The target is the molybdopterin synthase sulfur carrier subunit from a Saprospirales bacterium.

Target sequence: MINIKYFGIAKEIVGNDVAFIESSTISVADLRQRMNEQYKAFKQIKGYMVAVNQEYAIDSQIINADDEVAIIPPVSGG

Starting antibody Fv, with heavy (H:) and light (L:) chains each numbered sequentially: VH: QVQLVQSGAEVKKPGASVKVSCKASGYTFTSTYIHWVRQAPGQGLEWMGYIRPSKGKTKYNEKFRGKATMTSDTSASTAYMELSSLRSDDTAVYYCARRWFFEFELDYWGQGTTVTVSS VL: DIVMTQSPSTLSASVGDRVTITCKASQSVSVLFAWYQQKPGKAPKLLISDDNTLHSGVPSRFSGSGSGTEFTLTISSLQPDDFATYFCQQLFSYPWTFGQGTKLEIK

Structure prediction before any mutation:
Amino acid sequence: MINIKYFGIAKEIVGNDVAFIESSTISVADLRQRMNEQYKAFKQIKGYMVAVNQEYAIDSQIINADDEVAIIPPVSGG
Amino acid sequence: QVQLVQSGAEVKKPGASVKVSCKASGYTFTSTYIHWVRQAPGQGLEWMGYIRPSKGKTKYNEKFRGKATMTSDTSASTAYMELSSLRSDDTAVYYCARRWFFEFELDYWGQGTTVTVSS
Amino acid sequence: DIVMTQSPSTLSASVGDRVTITCKASQSVSVLFAWYQQKPGKAPKLLISDDNTLHSGVPSRFSGSGSGTEFTLTISSLQPDDFATYFCQQLFSYPWTFGQGTKLEIK
């Protein structure tokens, strides 16, 4: 199970500051696609950052079940 | 009752090394990172780097690369920072501080370890 | 490196006063910042973090505002225990950096 923490406006869109994915692995790209499909408002905050273990991740990076994942609002506004 | 208890003050000569310990209690040590922050006399705070004890992963502020070495012993719930080739401008108070997984802030700090480097 | 600049460097105030301390980041840090209080000879104590959230056990007279590049710490009615040095910190980009500090002194 992959745990995700949401910050700022991302937390308000999800309705919780934590969510879970029942998967052992997922790429950052696939995580973005899943979130954008599940939450219409996520599509609209294009430019949010994904951090994996406190480092900003590129889309090809693979997330494992014991990784900490954070979704951080974009730097250029809301 | 979260606690980070650091080793005692050290007085060293230039060129020596020192290893500061930071023993954690009251929480699950492997669910956190330990960061190190220094404060030179009369100065502000300077972030040195961190260790993730569960994986041994470290990250250093480039200013301290080669100066500081951060390690941990998960069986003892203890983090360490070794400073090598000490110089007088390494004189400072060195703090350990924890960061919980999925958080960014440093919510609990050790009491500090004063390292004095003098000839 | 992201430079955090606090103002003022020193602030004199009386018990009961309302004070604000400002921190500017050289570039946006989103909502990832914190405020700390430090008394002489003691470690810093977390006051506020993550989107201006008050840390557990911190008196409600402390509040934070701002995001991006400008942040403020407000103490609504100074108490004797509040005379200390205050630091801001960005948590957005490595290396993490602190402001130079603001010393809050009794008038």

Nothing here is assayed; all structures and effects on binding are model predictions.

## Trial 1: L:Tyr94 to His

L:Tyr94, in CDR-L3, lies against target Gln54 and hydrogen-bonds to its backbone. Mutation to His is predicted to strengthen binding, and this variant becomes the template. His keeps only the packing, while H:Arg52 trades target Asn53 for a salt bridge with Glu68, and L:Phe92 reaches target Ile72. The smaller ring may let the loops settle better.

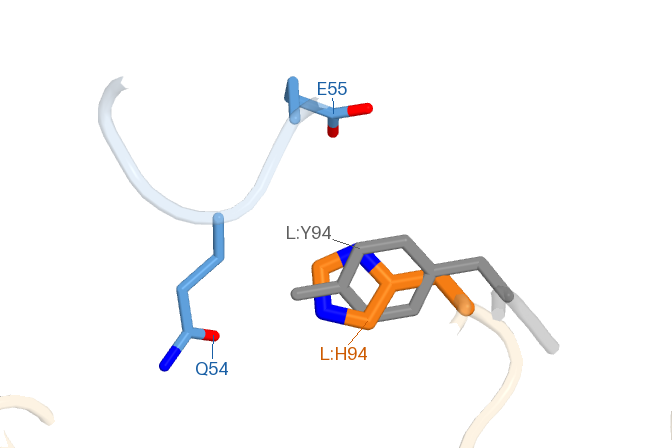
L:Tyr94 to His, with the old side chain gray, the new one orange, and target Gln54 and Glu55 blue. In every panel, a dashed line is a polar contact in that particular model; the text counts only contacts that most of the models share.

## Trial 2: H:Lys57 to His

H:Lys57, in CDR-H2, has no lasting target contact. Judged against the template, His confers no change in predicted binding and is not kept. It also finds no partner, suggesting that this position contributes little.

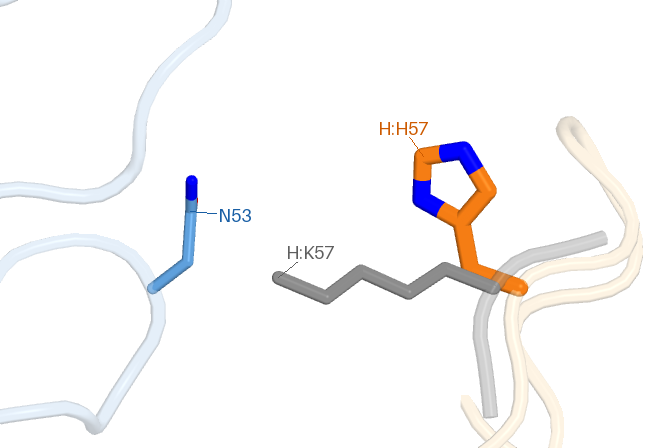
H:Lys57 to His, with target Asn53.

## Trial 3: H:Arg52 to Lys, H:Phe104 to Tyr, L:Leu32 to Ile

H:Arg52 forms a salt bridge with target Glu68, H:Phe104 meets target Phe7, Gln54 and Ala70, and L:Leu32 rests on target Phe7 and Ile72. The triple variant is predicted to bind better and becomes the template. All three positions keep their partners, and L:Ser28 gains a hydrogen bond to the target Val75 backbone. No single mutation can be credited.

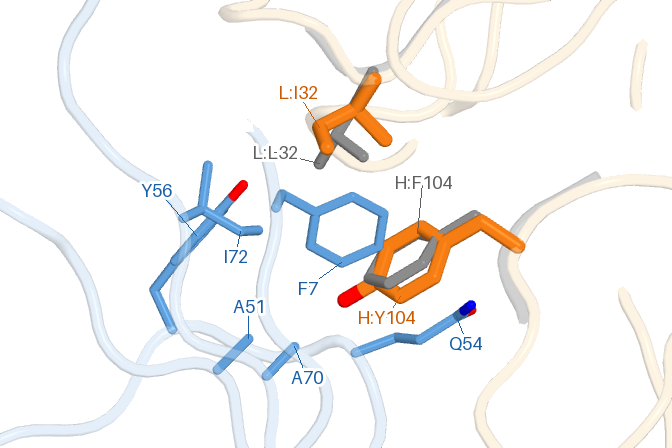
H:Phe104 to Tyr and L:Leu32 to Ile, with target Phe7, Gln54, Ala70 and Ile72.

## Trial 4: L:Val31 to Ala

L:Val31, in CDR-L1, only grazes target Phe7, Gly8 and Val75. Binding-wise, the Ala variant is predicted to be severely impaired, so Val stays. Ala makes no stable contact and the L:Ser28 hydrogen bond disappears, although L:Asp50 gains a salt bridge with target Lys5. Valine's branched side chain may brace the loop, since its slight contacts hardly explain so large a loss.

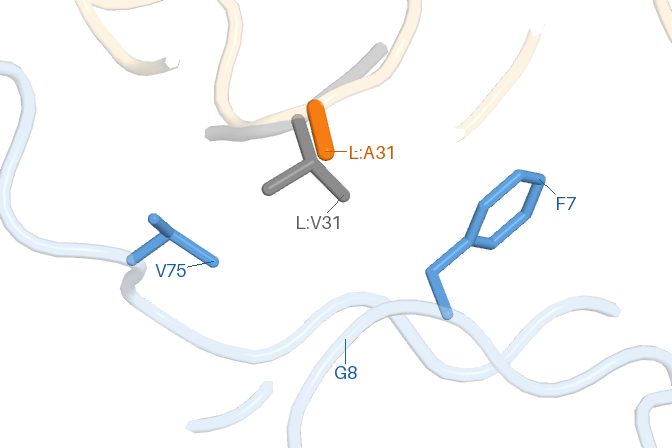
L:Val31 to Ala, with target Phe7, Gly8 and Val75.

## Trial 5: H:Arg99 to Ser

H:Arg99, in CDR-H3, lies along target Gln54 and hydrogen-bonds to it. Mutation to Ser is predicted to weaken binding greatly and is dropped. The variant cannot be placed reliably on the target, so its contacts are unknown. Ser is probably too short to replace Arg, and it removes a positive charge near target Glu68.

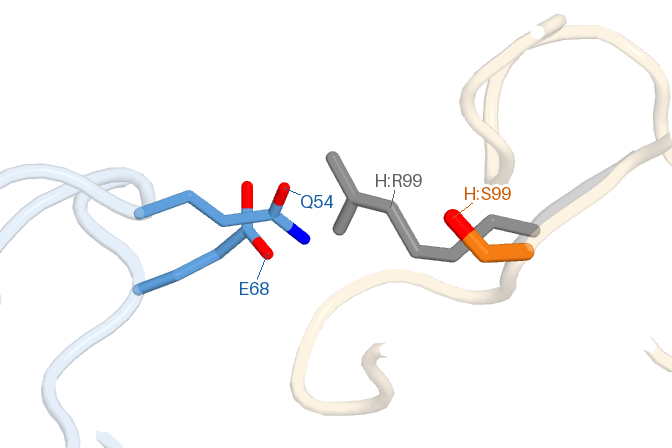
H:Arg99 to Ser, with target Gln54 and Glu68.

## Trial 6: H:Phe102 to Glu

H:Phe102, in CDR-H3, contacts target Asn3 and Glu68, and its backbone hydrogen-bonds to the latter. Judged against the template, Glu confers diminished predicted binding and is not kept. Those contacts persist, but the new carboxylate sits close to target Glu68, which loses its salt bridge with H:Lys52. Charge repulsion is the likely cost.

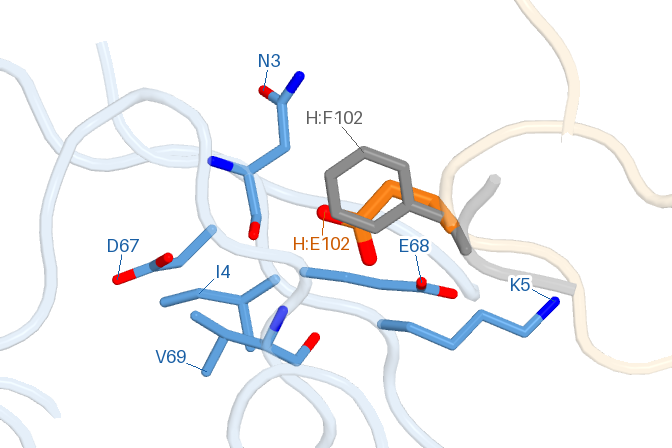
H:Phe102 to Glu, with target Asn3, Lys5, Asp67 and Glu68.

## Trial 7: H:Lys55 to Asp

H:Lys55, in CDR-H2, forms a salt bridge with target Asp66. The Asp variant is expected to bind about as well, and the template stands. This bridge and the one from H:Lys52 to target Glu68 both vanish. They seem dispensable, perhaps because water competes for these charges.

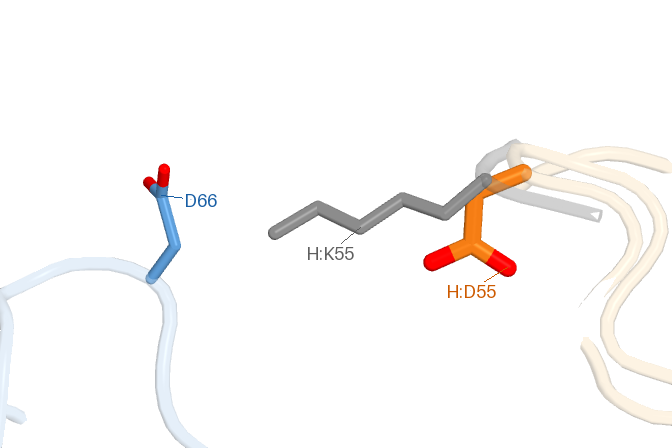
H:Lys55 to Asp, with target Asp66.

## Trial 8: L:Ile32 to Leu

L:Ile32, in CDR-L1, sits against target Phe7 and Ile72. In modelled binding, the Leu variant is improved, and it becomes the template. Leu has the same partners, while target Gln54 gains a hydrogen bond with L:His94 and loses its packing with H:Arg99. Branching farther from the backbone may suit this hydrophobic patch. The gain in trial 3 thus appears to come from one or both heavy-chain mutations.

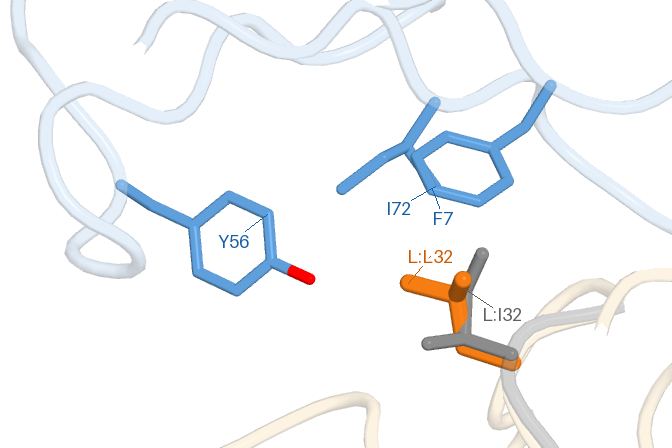
L:Ile32 to Leu, with target Phe7, Tyr56 and Ile72.

## Trial 9: H:Tyr33 to Asn

H:Tyr33, in CDR-H1, presses against target Glu68 and hydrogen-bonds to it. Mutation to Asn weakens computed binding, so Tyr stays. Asn loses both interactions and merely brushes target Gln54. H:Arg99 picks up a salt bridge with target Glu68, but this apparently cannot make up for the missing ring and hydroxyl.

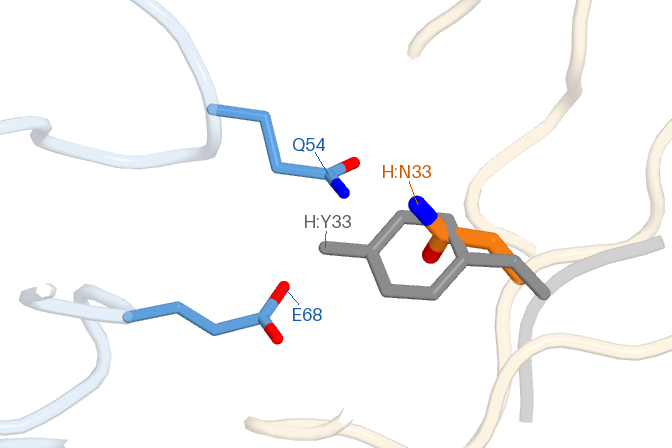
H:Tyr33 to Asn, with target Gln54 and Glu68.

## Trial 10: H:Tyr50 to Phe

H:Tyr50, in CDR-H2, lightly touches target Asn53 and Gln54. Compared with the template, Phe confers no change in predicted binding and is not adopted. It still skims target Gln54, and L:Val31 settles onto target Phe7. The hydroxyl seems to add little.

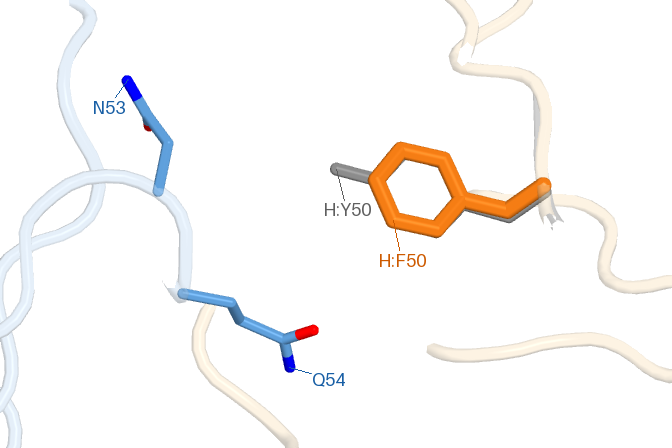
H:Tyr50 to Phe, with target Asn53 and Gln54.

## Trial 11: H:Phe102 to Leu

H:Phe102 still rests on target Asn3 and Glu68, with its backbone hydrogen bond intact. The Leu variant is predicted to bind better and becomes the template. Leu keeps these contacts and adds target Lys5 and Val18. H:Arg99 gives up its hydrogen bond to target Gln54 and takes over the Glu68 salt bridge from H:Lys52. H:Phe101 now meets target Asp67, and L:Trp96 meets target Gln54. A smaller, more flexible hydrophobic side chain probably fits these strands better, without the charge that Glu brings.

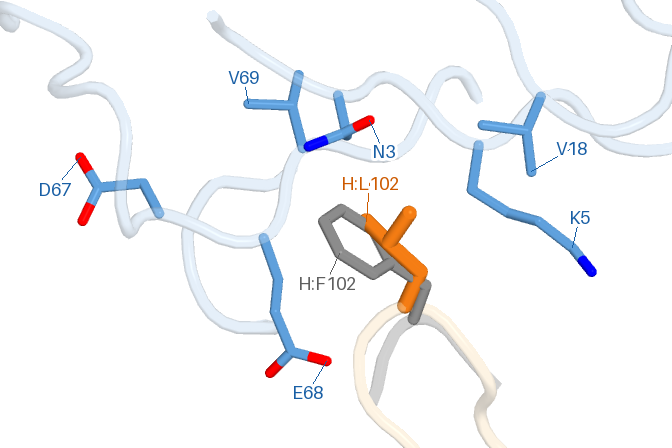
H:Phe102 to Leu, with target Asn3, Lys5, Val18 and Glu68.

## Trial 12: H:Tyr50 to Phe

In the new template, H:Tyr50 remains in marginal contact with target Asn53 and Gln54. Binding-wise, the Phe variant is predicted to be unchanged, and Tyr stays. Phe retains only a glancing contact with target Gln54, again suggesting that either ring serves.

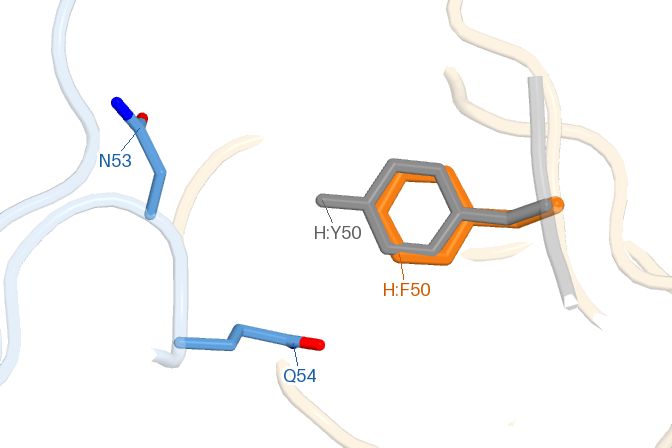
H:Tyr50 to Phe, with target Asn53 and Gln54.

## Trial 13: L:Ser28 to Asp

L:Ser28, in CDR-L1, hydrogen-bonds to the backbone of target Val75. Mutation to Asp leaves predicted binding about as it is, and the template stands. Asp leans against target Val75 instead, so the bond is probably either minor or offset by packing.

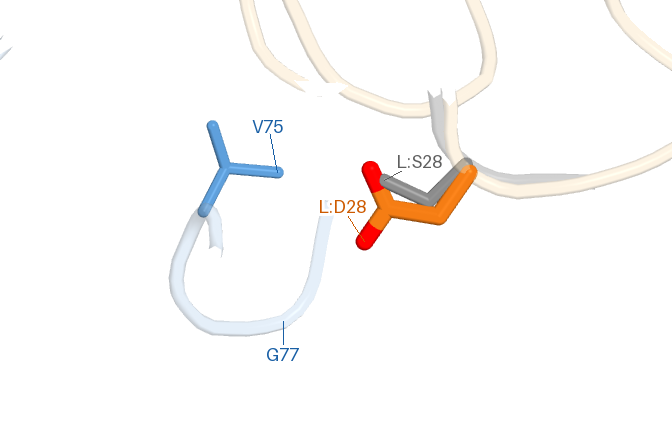
L:Ser28 to Asp, with target Val75 and Gly77.

## Trial 14: L:Ser30 to Gly

L:Ser30, in the same loop, hydrogen-bonds to the backbone of target Pro73. Judged against the template, Gly confers diminished predicted binding and is dropped. Gly has no lasting contact, and L:Phe92 loses target Ile72. The missing hydroxyl and a looser loop may both contribute.

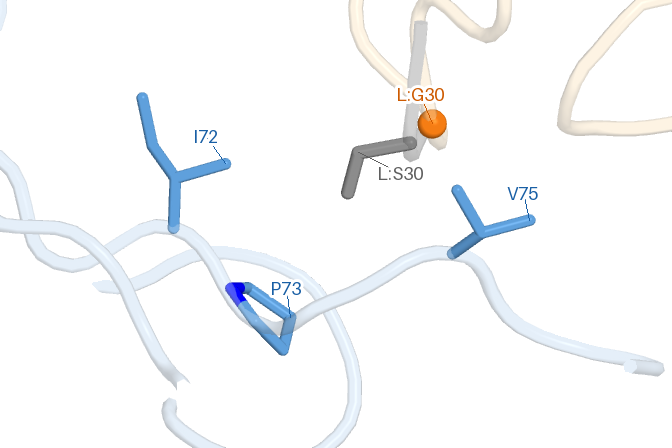
L:Ser30 to Gly, with target Ile72, Pro73 and Val75.

## Trial 15: L:His94 to Tyr

L:His94 now lies against target Gln54 and hydrogen-bonds to both it and Glu55. The Tyr variant is predicted to bind worse, so His stays. Tyr keeps the packing but neither bond, and the H:Lys55 and H:Arg99 salt bridges break, although H:Lys52 regains its own. As in trial 1, the compact polar ring seems to fit this target loop better.

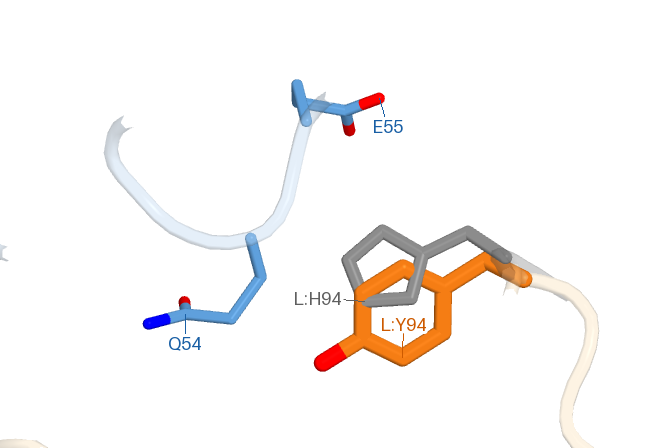
L:His94 to Tyr, with target Gln54 and Glu55.

## Final template

The best design is the trial 11 variant, predicted to bind far better than the start. It carries H:Arg52 to Lys, H:Phe102 to Leu, H:Phe104 to Tyr and L:Tyr94 to His.

Final sequence: VH: QVQLVQSGAEVKKPGASVKVSCKASGYTFTSTYIHWVRQAPGQGLEWMGYIKPSKGKTKYNEKFRGKATMTSDTSASTAYMELSSLRSDDTAVYYCARRWFLEYELDYWGQGTTVTVSS VL: DIVMTQSPSTLSASVGDRVTITCKASQSVSVLFAWYQQKPGKAPKLLISDDNTLHSGVPSRFSGSGSGTEFTLTISSLQPDDFATYFCQQLFSHPWTFGQGTKLEIK

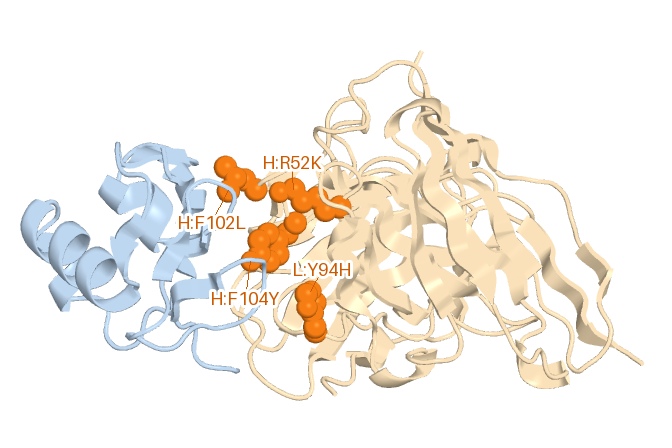
The final complex, with the target pale blue, the binder pale orange, and side chains that differ from the start as orange spheres.

## What the target wants

Around target Glu68 and Gln54, the predictions favor polar side chains that reach their partners: Tyr at H:33, the long, positive Arg at H:99, and His rather than Tyr at L:94. On the target's strands they favor Leu over Phe at H:102 and Leu over Ile at L:32. Aromatic H:Tyr104 and L:Phe92 cover target Phe7, Ala70, Met49 and Tyr56, though neither is tested alone. In CDR-L1 they favor the hydroxyl of L:Ser30 and the bulk of L:Val31.

The substitutions tried at H:50, H:55, H:57 and L:28 make little predicted difference. The predictions argue against an acid at H:102 and against shrinking H:Tyr33 or L:Ser30, and most strongly against shortening H:Arg99 or L:Val31.